Student: How does a small binder cover a site where nonpolar patches on helices and strands lie among charged and amide side chains, which are costly to bury without partners? The target is a lipoprotein LPP20-like domain-containing protein from Gammaproteobacteria, possibly just one domain of it.

Target sequence: MNKLTKLSTVIAITAALAACGTTPETPDELNANIPDWVLSPSVEDGIAAAACVSASGSMTTDKAQATALSRVDLAQQIGTRVQSLDKTYQERIDVDGQAQVGSTFTSVSKQLTEQSLTGSRVIKTSYANFDGKNQLCVLTALGSSSTKELFASILKDSQRPVTPDQERVLYQEFKAYKAQDELDAELMKNK

Starting minibinder, 85 residues: GKEKIKELAKQFFAEEGFDVNDPFIEDFIDILVDLVEDIMKADGLEDISDDELKDLVKQQVNFFVAFLRMRASGGSMLDAIRYYQ

The two are predicted to dock like this:
């Protein structure tokens, strides 16, 4: 190795040491302190929501606040899912436009959501860090039996005709969360 | 009781410009009533004065309203988590 190559190696080492003195800001390092179930809330055959609040010094109060927020989000998710069911019903099931009978799944679900939220349970609790600040996070879930009961009540109370195969398709869609990001803006137009 | 908490929550949500007859707002009020009762049990506050109850309910309404306004501005759940840092 000549003297020029050795000098370049020294400069590279010095630059690497200066780069190592900076705080890492990559997305992976920012997410390392956040549980995966906060970023992607899920439960087998059910509906889940997560929420976090700043740690206040009262774990009991923080958990109650995080639980309340997760239930607010769970209610919004239920609303989003049944709006999707209404769309599927109109586009794929009632294609002849003869189903003027019954109520929308959305309108029926608004009357059932509070009862279903009572059946929800906190299934995970953990601390997480966001930029060096402690958060108390919860995962709240409507389990598989409660989710099935809610869906069945929505269909029953709507009085909309569905075949068993159509019911199966609607239920699979109800379980499969596909966020419609614009639905939150529509639901909160007066806010 | 629950009815007093609910009346206070309706008052404070209405003061923030929410339609308290909207079924979604009614659901949020019911969640808030349960939250206030849970805080009172956890902190031993069952015998607080009416003014102290009013302050507690207002605090929780302010907390809910801040969350709801963040979501209305297009925030995701991840953005809402970051807002409360």
């Amino acid at each position: 190795m000549n003297k020029l190559t050795k000098l370049s190696t020294v400069i590279a080492i010095t630059a690497a040491l200066a780069a190592c003195g900076t705080t890492p800001e990559t997305p992976d390092e920012l997410n390392a302190n956040i549980p995966d179930w906060v970023l992607s809330p899920s439960v087998e055959d059910g509906i889940a929501a997560a929420a976090c609040v700043s740690a206040s010094g009262s774990m009991t109060t923080d958990k109650a606040q995080a639980t309340a927020l997760s239930r607010v989000d769970l209610a919004q998710q239920i609303g989003t899912r049944v709006q999707s069911l209404d769309k599927t019903y109109q586009e794929r099931i009632d294609v002849d436009g003869q189903a003027q009978v019954g109520s929308t799944f959305t309108s029926v679900s608004k009357q059932l959501t509070e009862q279903s939220l009572t059946g929800s349970r906190v299934i995970k609790t953990s601390y997480a860090n966001f930029d060096g600040k402690n958060q108390l996070c919860v995962l709240t879930a409507l389990g598989s039996s409660s989710t099935k009961e809610l869906f069945a009540s929505i269909l029953k109370d709507s009085q909309r005709p569905v075949t068993p195969d159509q019911e199966r398709v609607l239920y699979q869609e109800f379980k499969a969360y596909k966020a419609q990001d614009e639905l939150d803006a529509e639901l909160m137009k007066n806010k | 009781g629950k009815e007093k908490i609910k009346e206070l929550a309706k008052q404070f949500f209405a003061e923030e410009g929410f339609d308290v007859n909207d079924p979604f707002i009614e659901d949020f009020i019911d969640i808030l009533v349960d939250l206030v009762e849970d805080i009172m049990k956890a902190d031993g506050l069952e015998d607080i004065s009416d003014d102290e109850l009013k302050d507690l309910v207002k605090q929780q309404v302010n907390f809910f309203v801040a969350f709801l306004r963040m979501r209305a501005s297009g925030g995701s759940m991840l953005d809402a988590i970051r807002y409360y840092q």

Tutor: We can weigh each substitution against the parent, meaning the best design so far. All structures and effects on binding here are a prediction model's guesses, presumably sensible ones, and none is measured.

Student: The first trial is I39D. In the binder's second helix, I39 rests against target T61.

Tutor: The modelled interaction gets much weaker, with no reliable placement of the binder. Aspartate probably pays to shed water where isoleucine offers a nonpolar contact.

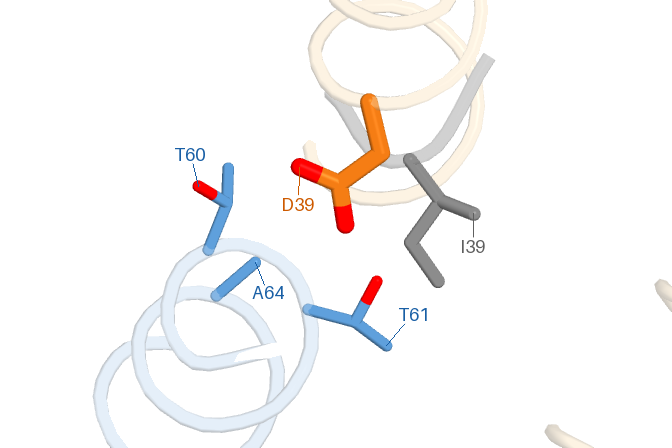
I39D overlaid on the parent's pose near target T60, T61 and A64, with the old side chain gray, the new one orange and target residues blue. Here and below, any dashes link polar atoms that lie close in one sampled model; a bond that most other predictions lack is treated as absent in the text.

Student: What about Q60N/R71H, in the third helix? Q60 hydrogen-bonds to target Q65, and R71 forms salt bridges with target D73 and D184.

Tutor: That pair is inferior by the score, and its pose is uncertain. Asparagine may fall short of its partner, and histidine is short and mostly uncharged, so either could be responsible.

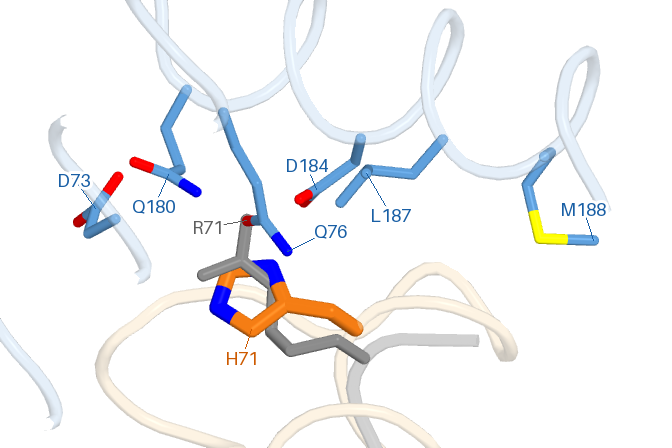
R71H, with target residues including D73, Q76 and D184.

Student: Q60T/L68M changes that glutamine again, along with a leucine that grazes target V72 and Q76.

Tutor: It is far inferior by the score, and no dependable complex emerges. Threonine may be too short to reach target Q65, though methionine's share cannot be separated.

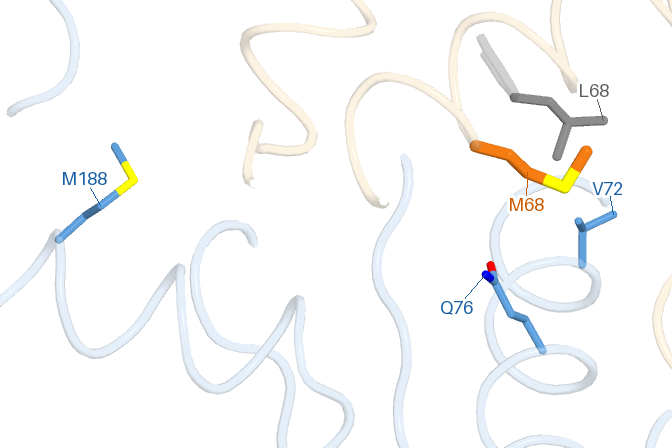
L68M beside target V72, Q76 and M188.

Student: And Q85N? The binder's terminal glutamine lies against target F130.

Tutor: The score is essentially unchanged, so the parent stays. N85 hydrogen-bonds to target S54 and Q135, while nonpolar contacts come and go elsewhere. Such bonds may merely replace those with water.

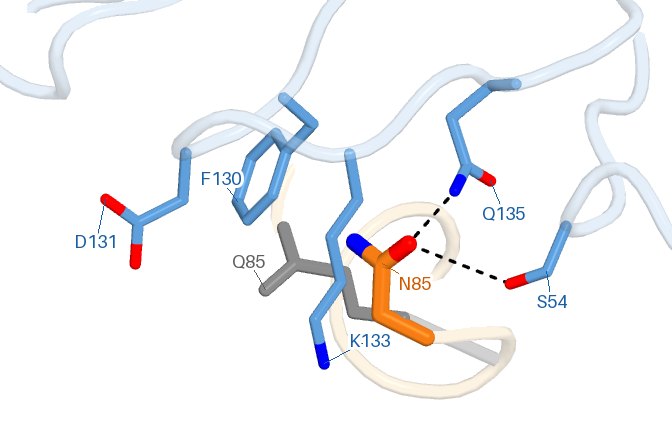
Q85N near target S54, F130 and Q135.

Student: In F24Y/L78Q, the phenylalanine starts against target K110, and the leucine, in the fourth helix, against target L39. What follows?

Tutor: The modelled interaction holds about level, and neither substitution is kept. In a shifted pose, Y24 meets target Q76, Q78 has no steady partner, and binder D27 pairs with target K110. Some packing is lost elsewhere, so gains and losses may cancel.

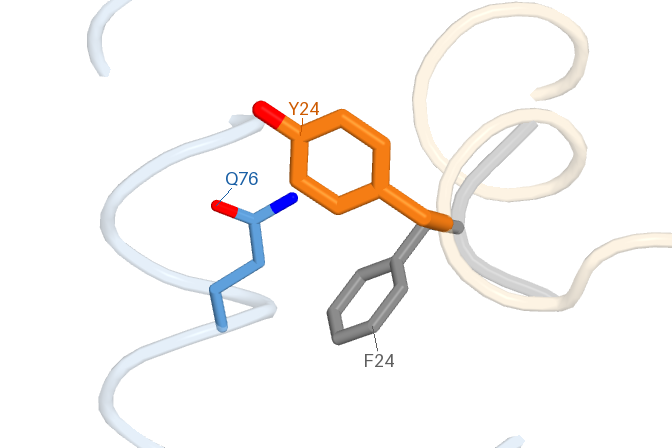
F24Y near target Q76, with the old binder overlaid on the new pose.

Student: I25W/R71M alters an isoleucine with no steady target contact and the arginine that pairs with target D73 and D184.

Tutor: The modelled interaction weakens, leaving the pose unsettled. Losing the positive charge is a plausible cause, as with R71H, but the bulky tryptophan could also disturb the binder.

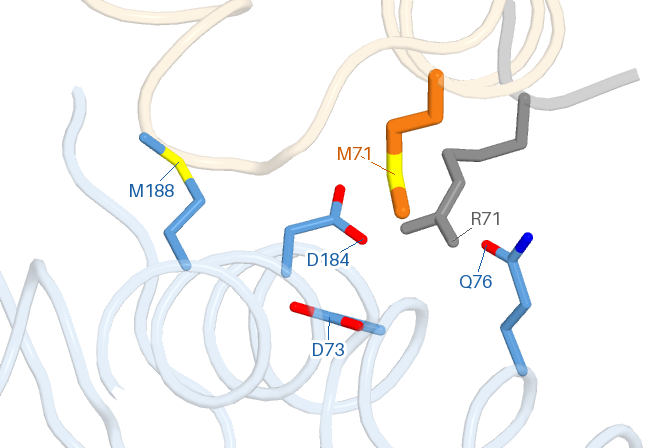
R71M with target D73, Q76, D184 and M188.

Student: How does F63S/L68P fare? F63 sits against target V53, Q65 and L69, while L68 only brushes target V72 and Q76.

Tutor: By the score it is greatly inferior, with no trustworthy pose. Serine gives up nonpolar surface and proline tends to break helices; either could undermine the third helix's fit.

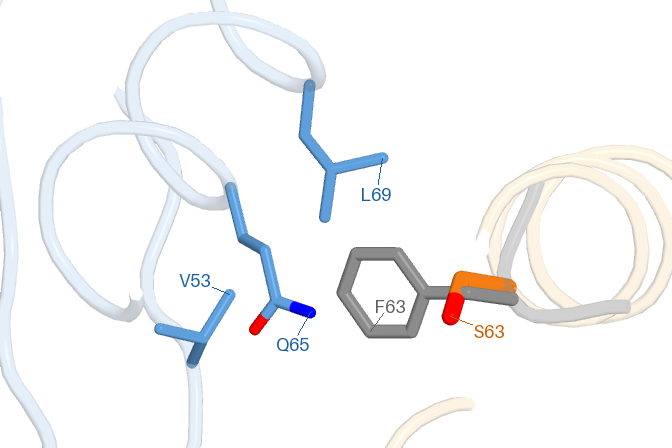
F63S overlaid on the parent's pose at target V53, Q65 and L69.

Student: Take F24W/L35I. F24 touches target K110, and L35 nestles among target A64, Q65 and A68.

Tutor: Here the modelled interaction becomes far weaker, and the binder cannot be placed with confidence. Isoleucine branches close to the backbone and may fit poorly against those alanines, or tryptophan may crowd its neighbours.

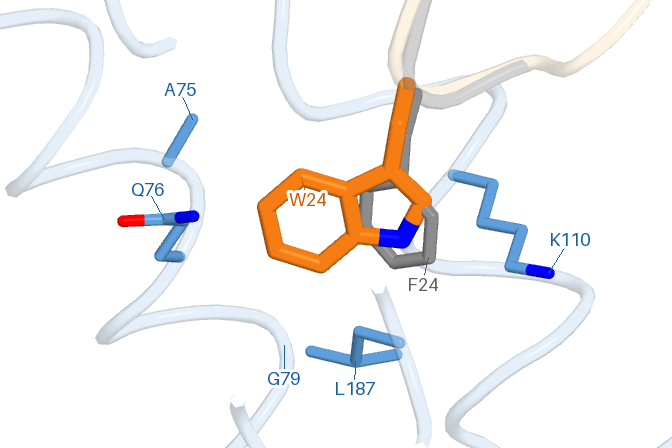
F24W overlaid on the parent's pose near target A75, Q76 and K110.

Student: What of F28W/M77L? F28 covers target V72 and Q76, and M77 just reaches target A50 and D73.

Tutor: The variant is inferior by the score, and its contacts are uncertain. Tryptophan may be too large for that spot, although the leucine could contribute.

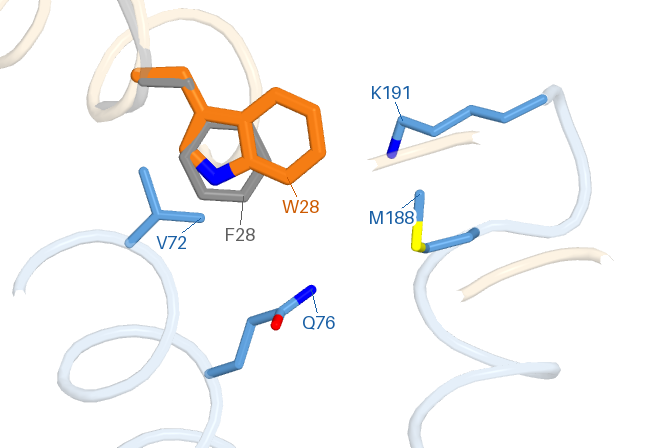
F28W overlaid on the parent's pose near target V72 and Q76.

Student: F63L returns to the ring lying against target V53, Q65 and L69.

Tutor: The modelled interaction gets much stronger, and this becomes the parent. L63 keeps target Q65 and L69 but leaves V53, the pose shifts, and binder F67 now reaches target D73. A smaller side chain that remains nonpolar probably lets the helices settle together better.

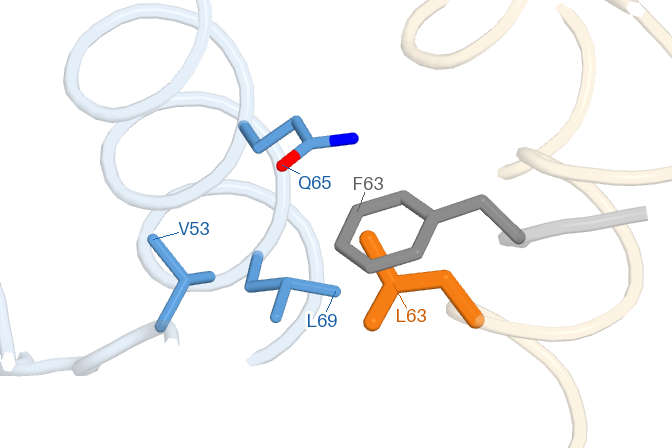
F63L beside target V53, Q65 and L69.

Student: In this parent, L78 touches target I34. What does L78F do?

Tutor: It makes no real difference to the score and is not retained. The pose shifts and the ring spans target I34, L39 and F130, so extra contacts alone do not explain the ranking.

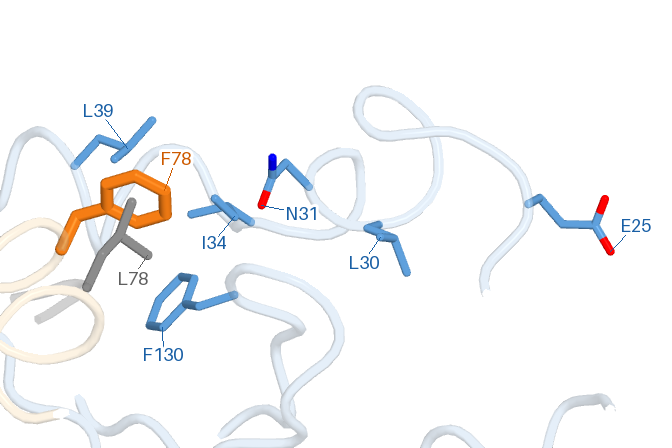
L78F among target residues including I34, L39 and F130.

Student: A42Y replaces a second-helix alanine that contacts target T60.

Tutor: That is far inferior by the score. Tyrosine still touches target T60, but the binder moves. A spot suited to a methyl group may accept a ring only at the expense of the wider fit.

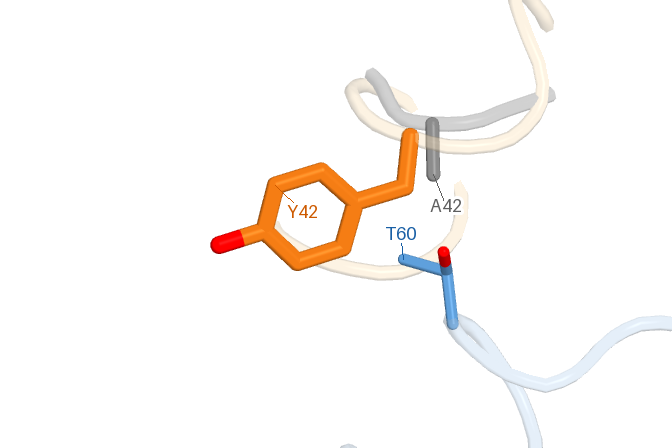
A42Y next to target T60.

Student: And Y84F, where the tyrosine leans on target L69?

Tutor: The modelled interaction is about as strong as before, so the parent stands. F84 keeps that contact, and its backbone hydrogen-bonds to target S54. The hydroxyl appears dispensable.

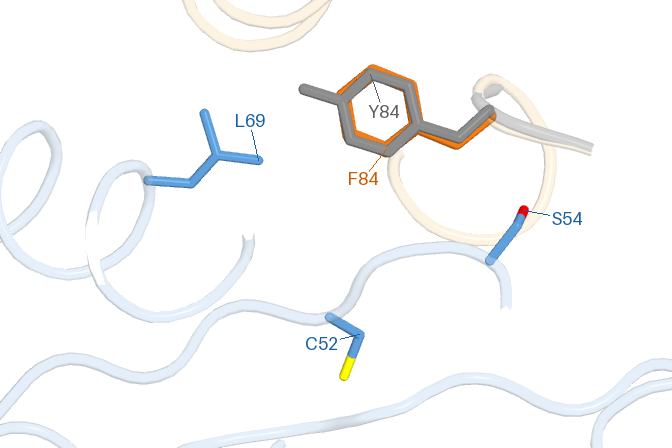
Y84F near target C52, S54 and L69, with the old binder overlaid on the new pose.

Student: Consider R71K/A80F. R71 now pairs only with target D73, and A80 has no steady target contact.

Tutor: This is superior by the score, and both substitutions carry forward. K71 preserves the salt bridge, and F80 reaches target L69. As the pose shifts, binder M77 gains target V38 and C52, and binder I81 forms a backbone hydrogen bond to target K133. Adding nonpolar coverage while keeping the charge may explain it, but neither substitution is tested alone.

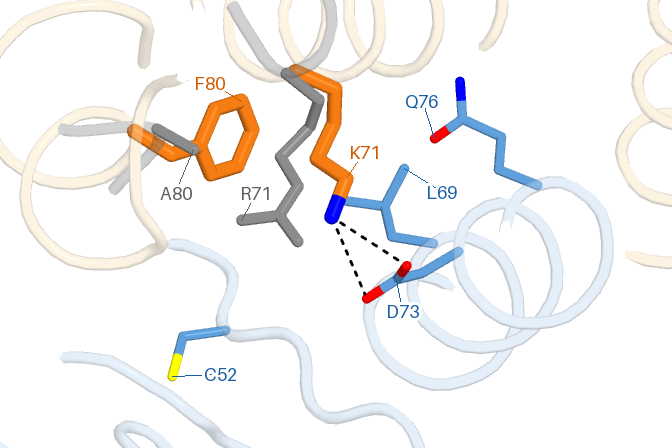
R71K/A80F with target C52, L69, D73 and Q76.

Student: What happens with L35I/M77F? L35 contacts target A64, Q65 and A68, and M77 lies on target V38, A51 and C52.

Tutor: The modelled interaction weakens sharply, with no convincing pose. Both trials containing L35I fare badly, which casts suspicion on it without isolating it. A rigid ring might also fit poorly where methionine can bend.

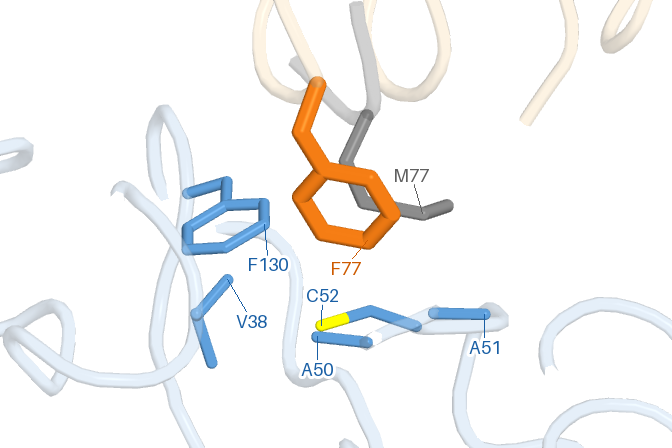
M77F near target V38, A51 and C52.

Student: D27I/F28V changes neighbours in the second helix. D27 touches target T113, and F28 touches target V72 and Q76.

Tutor: Together they strengthen the modelled interaction, giving a new parent. I27 lies along target K110, T113 and E114, V28 keeps target V72, and binder F24 moves onto target A75 and Q76. Binder D34 also no longer sits near the like-charged target E114. Better packing on the carbon portions of polar side chains and less repulsion are plausible reasons for the pair's gain.

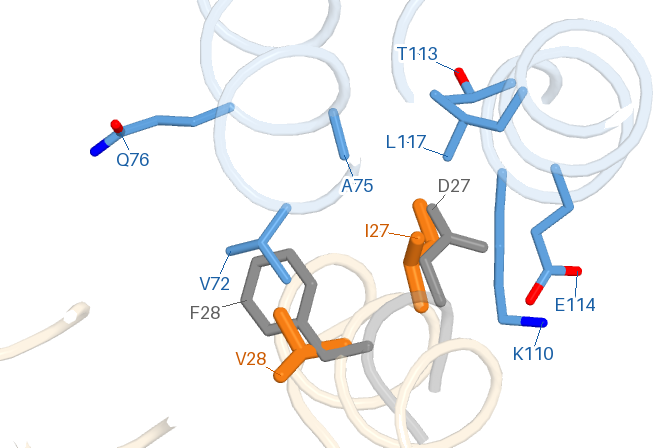
D27I/F28V with target residues including V72, K110, T113 and E114.

Student: How about L68H/I81S? L68 skims target V72. I81 contacts target C52, F130, K133 and Q135, with that backbone bond to K133.

Tutor: The score hardly moves, and the parent is retained. H68 has no steady partner, while S81 keeps target F130 and the backbone bond. That bond needs no particular side chain, which may explain the tolerance.

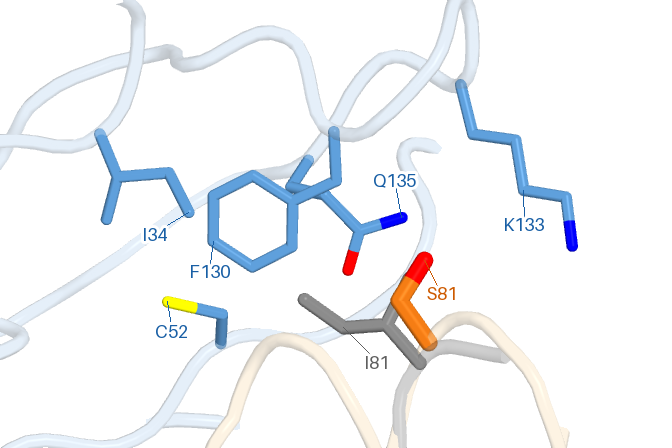
I81S near target C52, F130, K133 and Q135.

Student: In F24D/R82W, F24 starts on target A75 and Q76. R82 touches target F130, forms a salt bridge with D131 and makes a backbone hydrogen bond to K133.

Tutor: The modelled interaction stays much the same, and neither is adopted. D24 makes no steady contact, while W82 lies against target L30, D131 and K133. These positions may be forgiving, or the new packing may offset the losses.

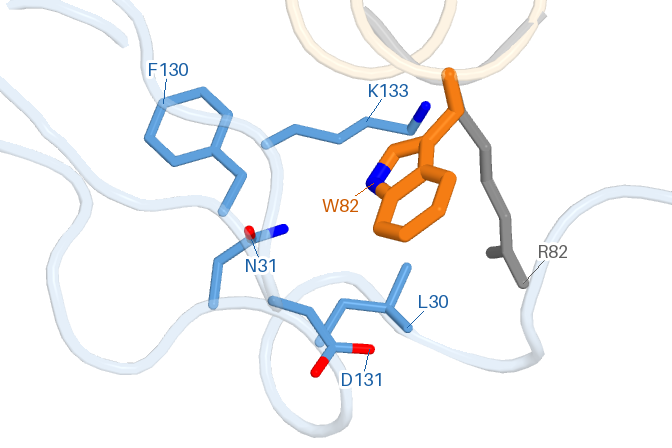
R82W near target L30, D131 and K133, with the old binder overlaid on the new pose.

Student: Which design ranks highest overall?

Tutor: The one carrying D27I/F28V/F63L/R71K/A80F. It is far superior to the start by the score, and its interface is predicted with confidence.

Its sequence: GKEKIKELAKQFFAEEGFDVNDPFIEIVIDILVDLVEDIMKADGLEDISDDELKDLVKQQVNLFVAFLRMKASGGSMLDFIRYYQ

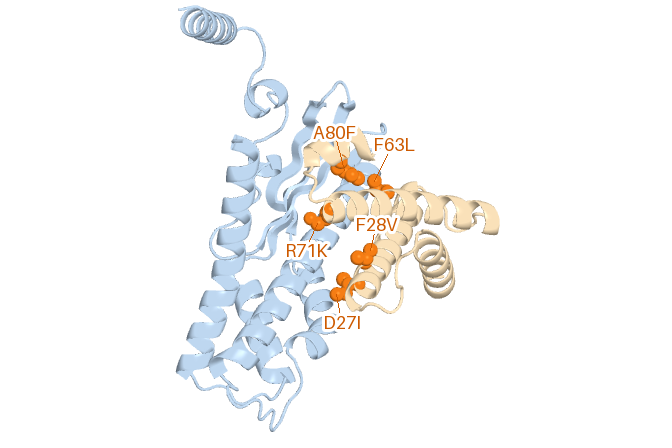
The whole final complex, with the target pale blue, the binder pale orange and side chains that differ from the start as orange spheres.

Student: So what does this target want from a binder?

Tutor: The predictions favor well-sized nonpolar side chains along the target helix from A64 to V72, supplied by binder V28, I31, L35, L63, F64, F67 and F80. Leucine at 63 has the clearest support; I31, F64 and F67 are never varied. Around that core, they favor nonpolar I39 by target T61, a small residue at 42 and, together with V28, isoleucine at 27. The leading design also keeps Q60 for target Q65, a positive charge at 71 for target D73, and flexible M77 against the target strand, though this evidence comes from paired substitutions.

Binder positions 24, 78, 81, 82, 84 and 85 each accept some change without predicted gain. The predictions argue against aspartate at 39 and tyrosine at 42. Less certainly, they argue against isoleucine at 35, tryptophan at 28, a shorter residue at 60, serine at 63, proline in the third helix and loss of the charge at 71.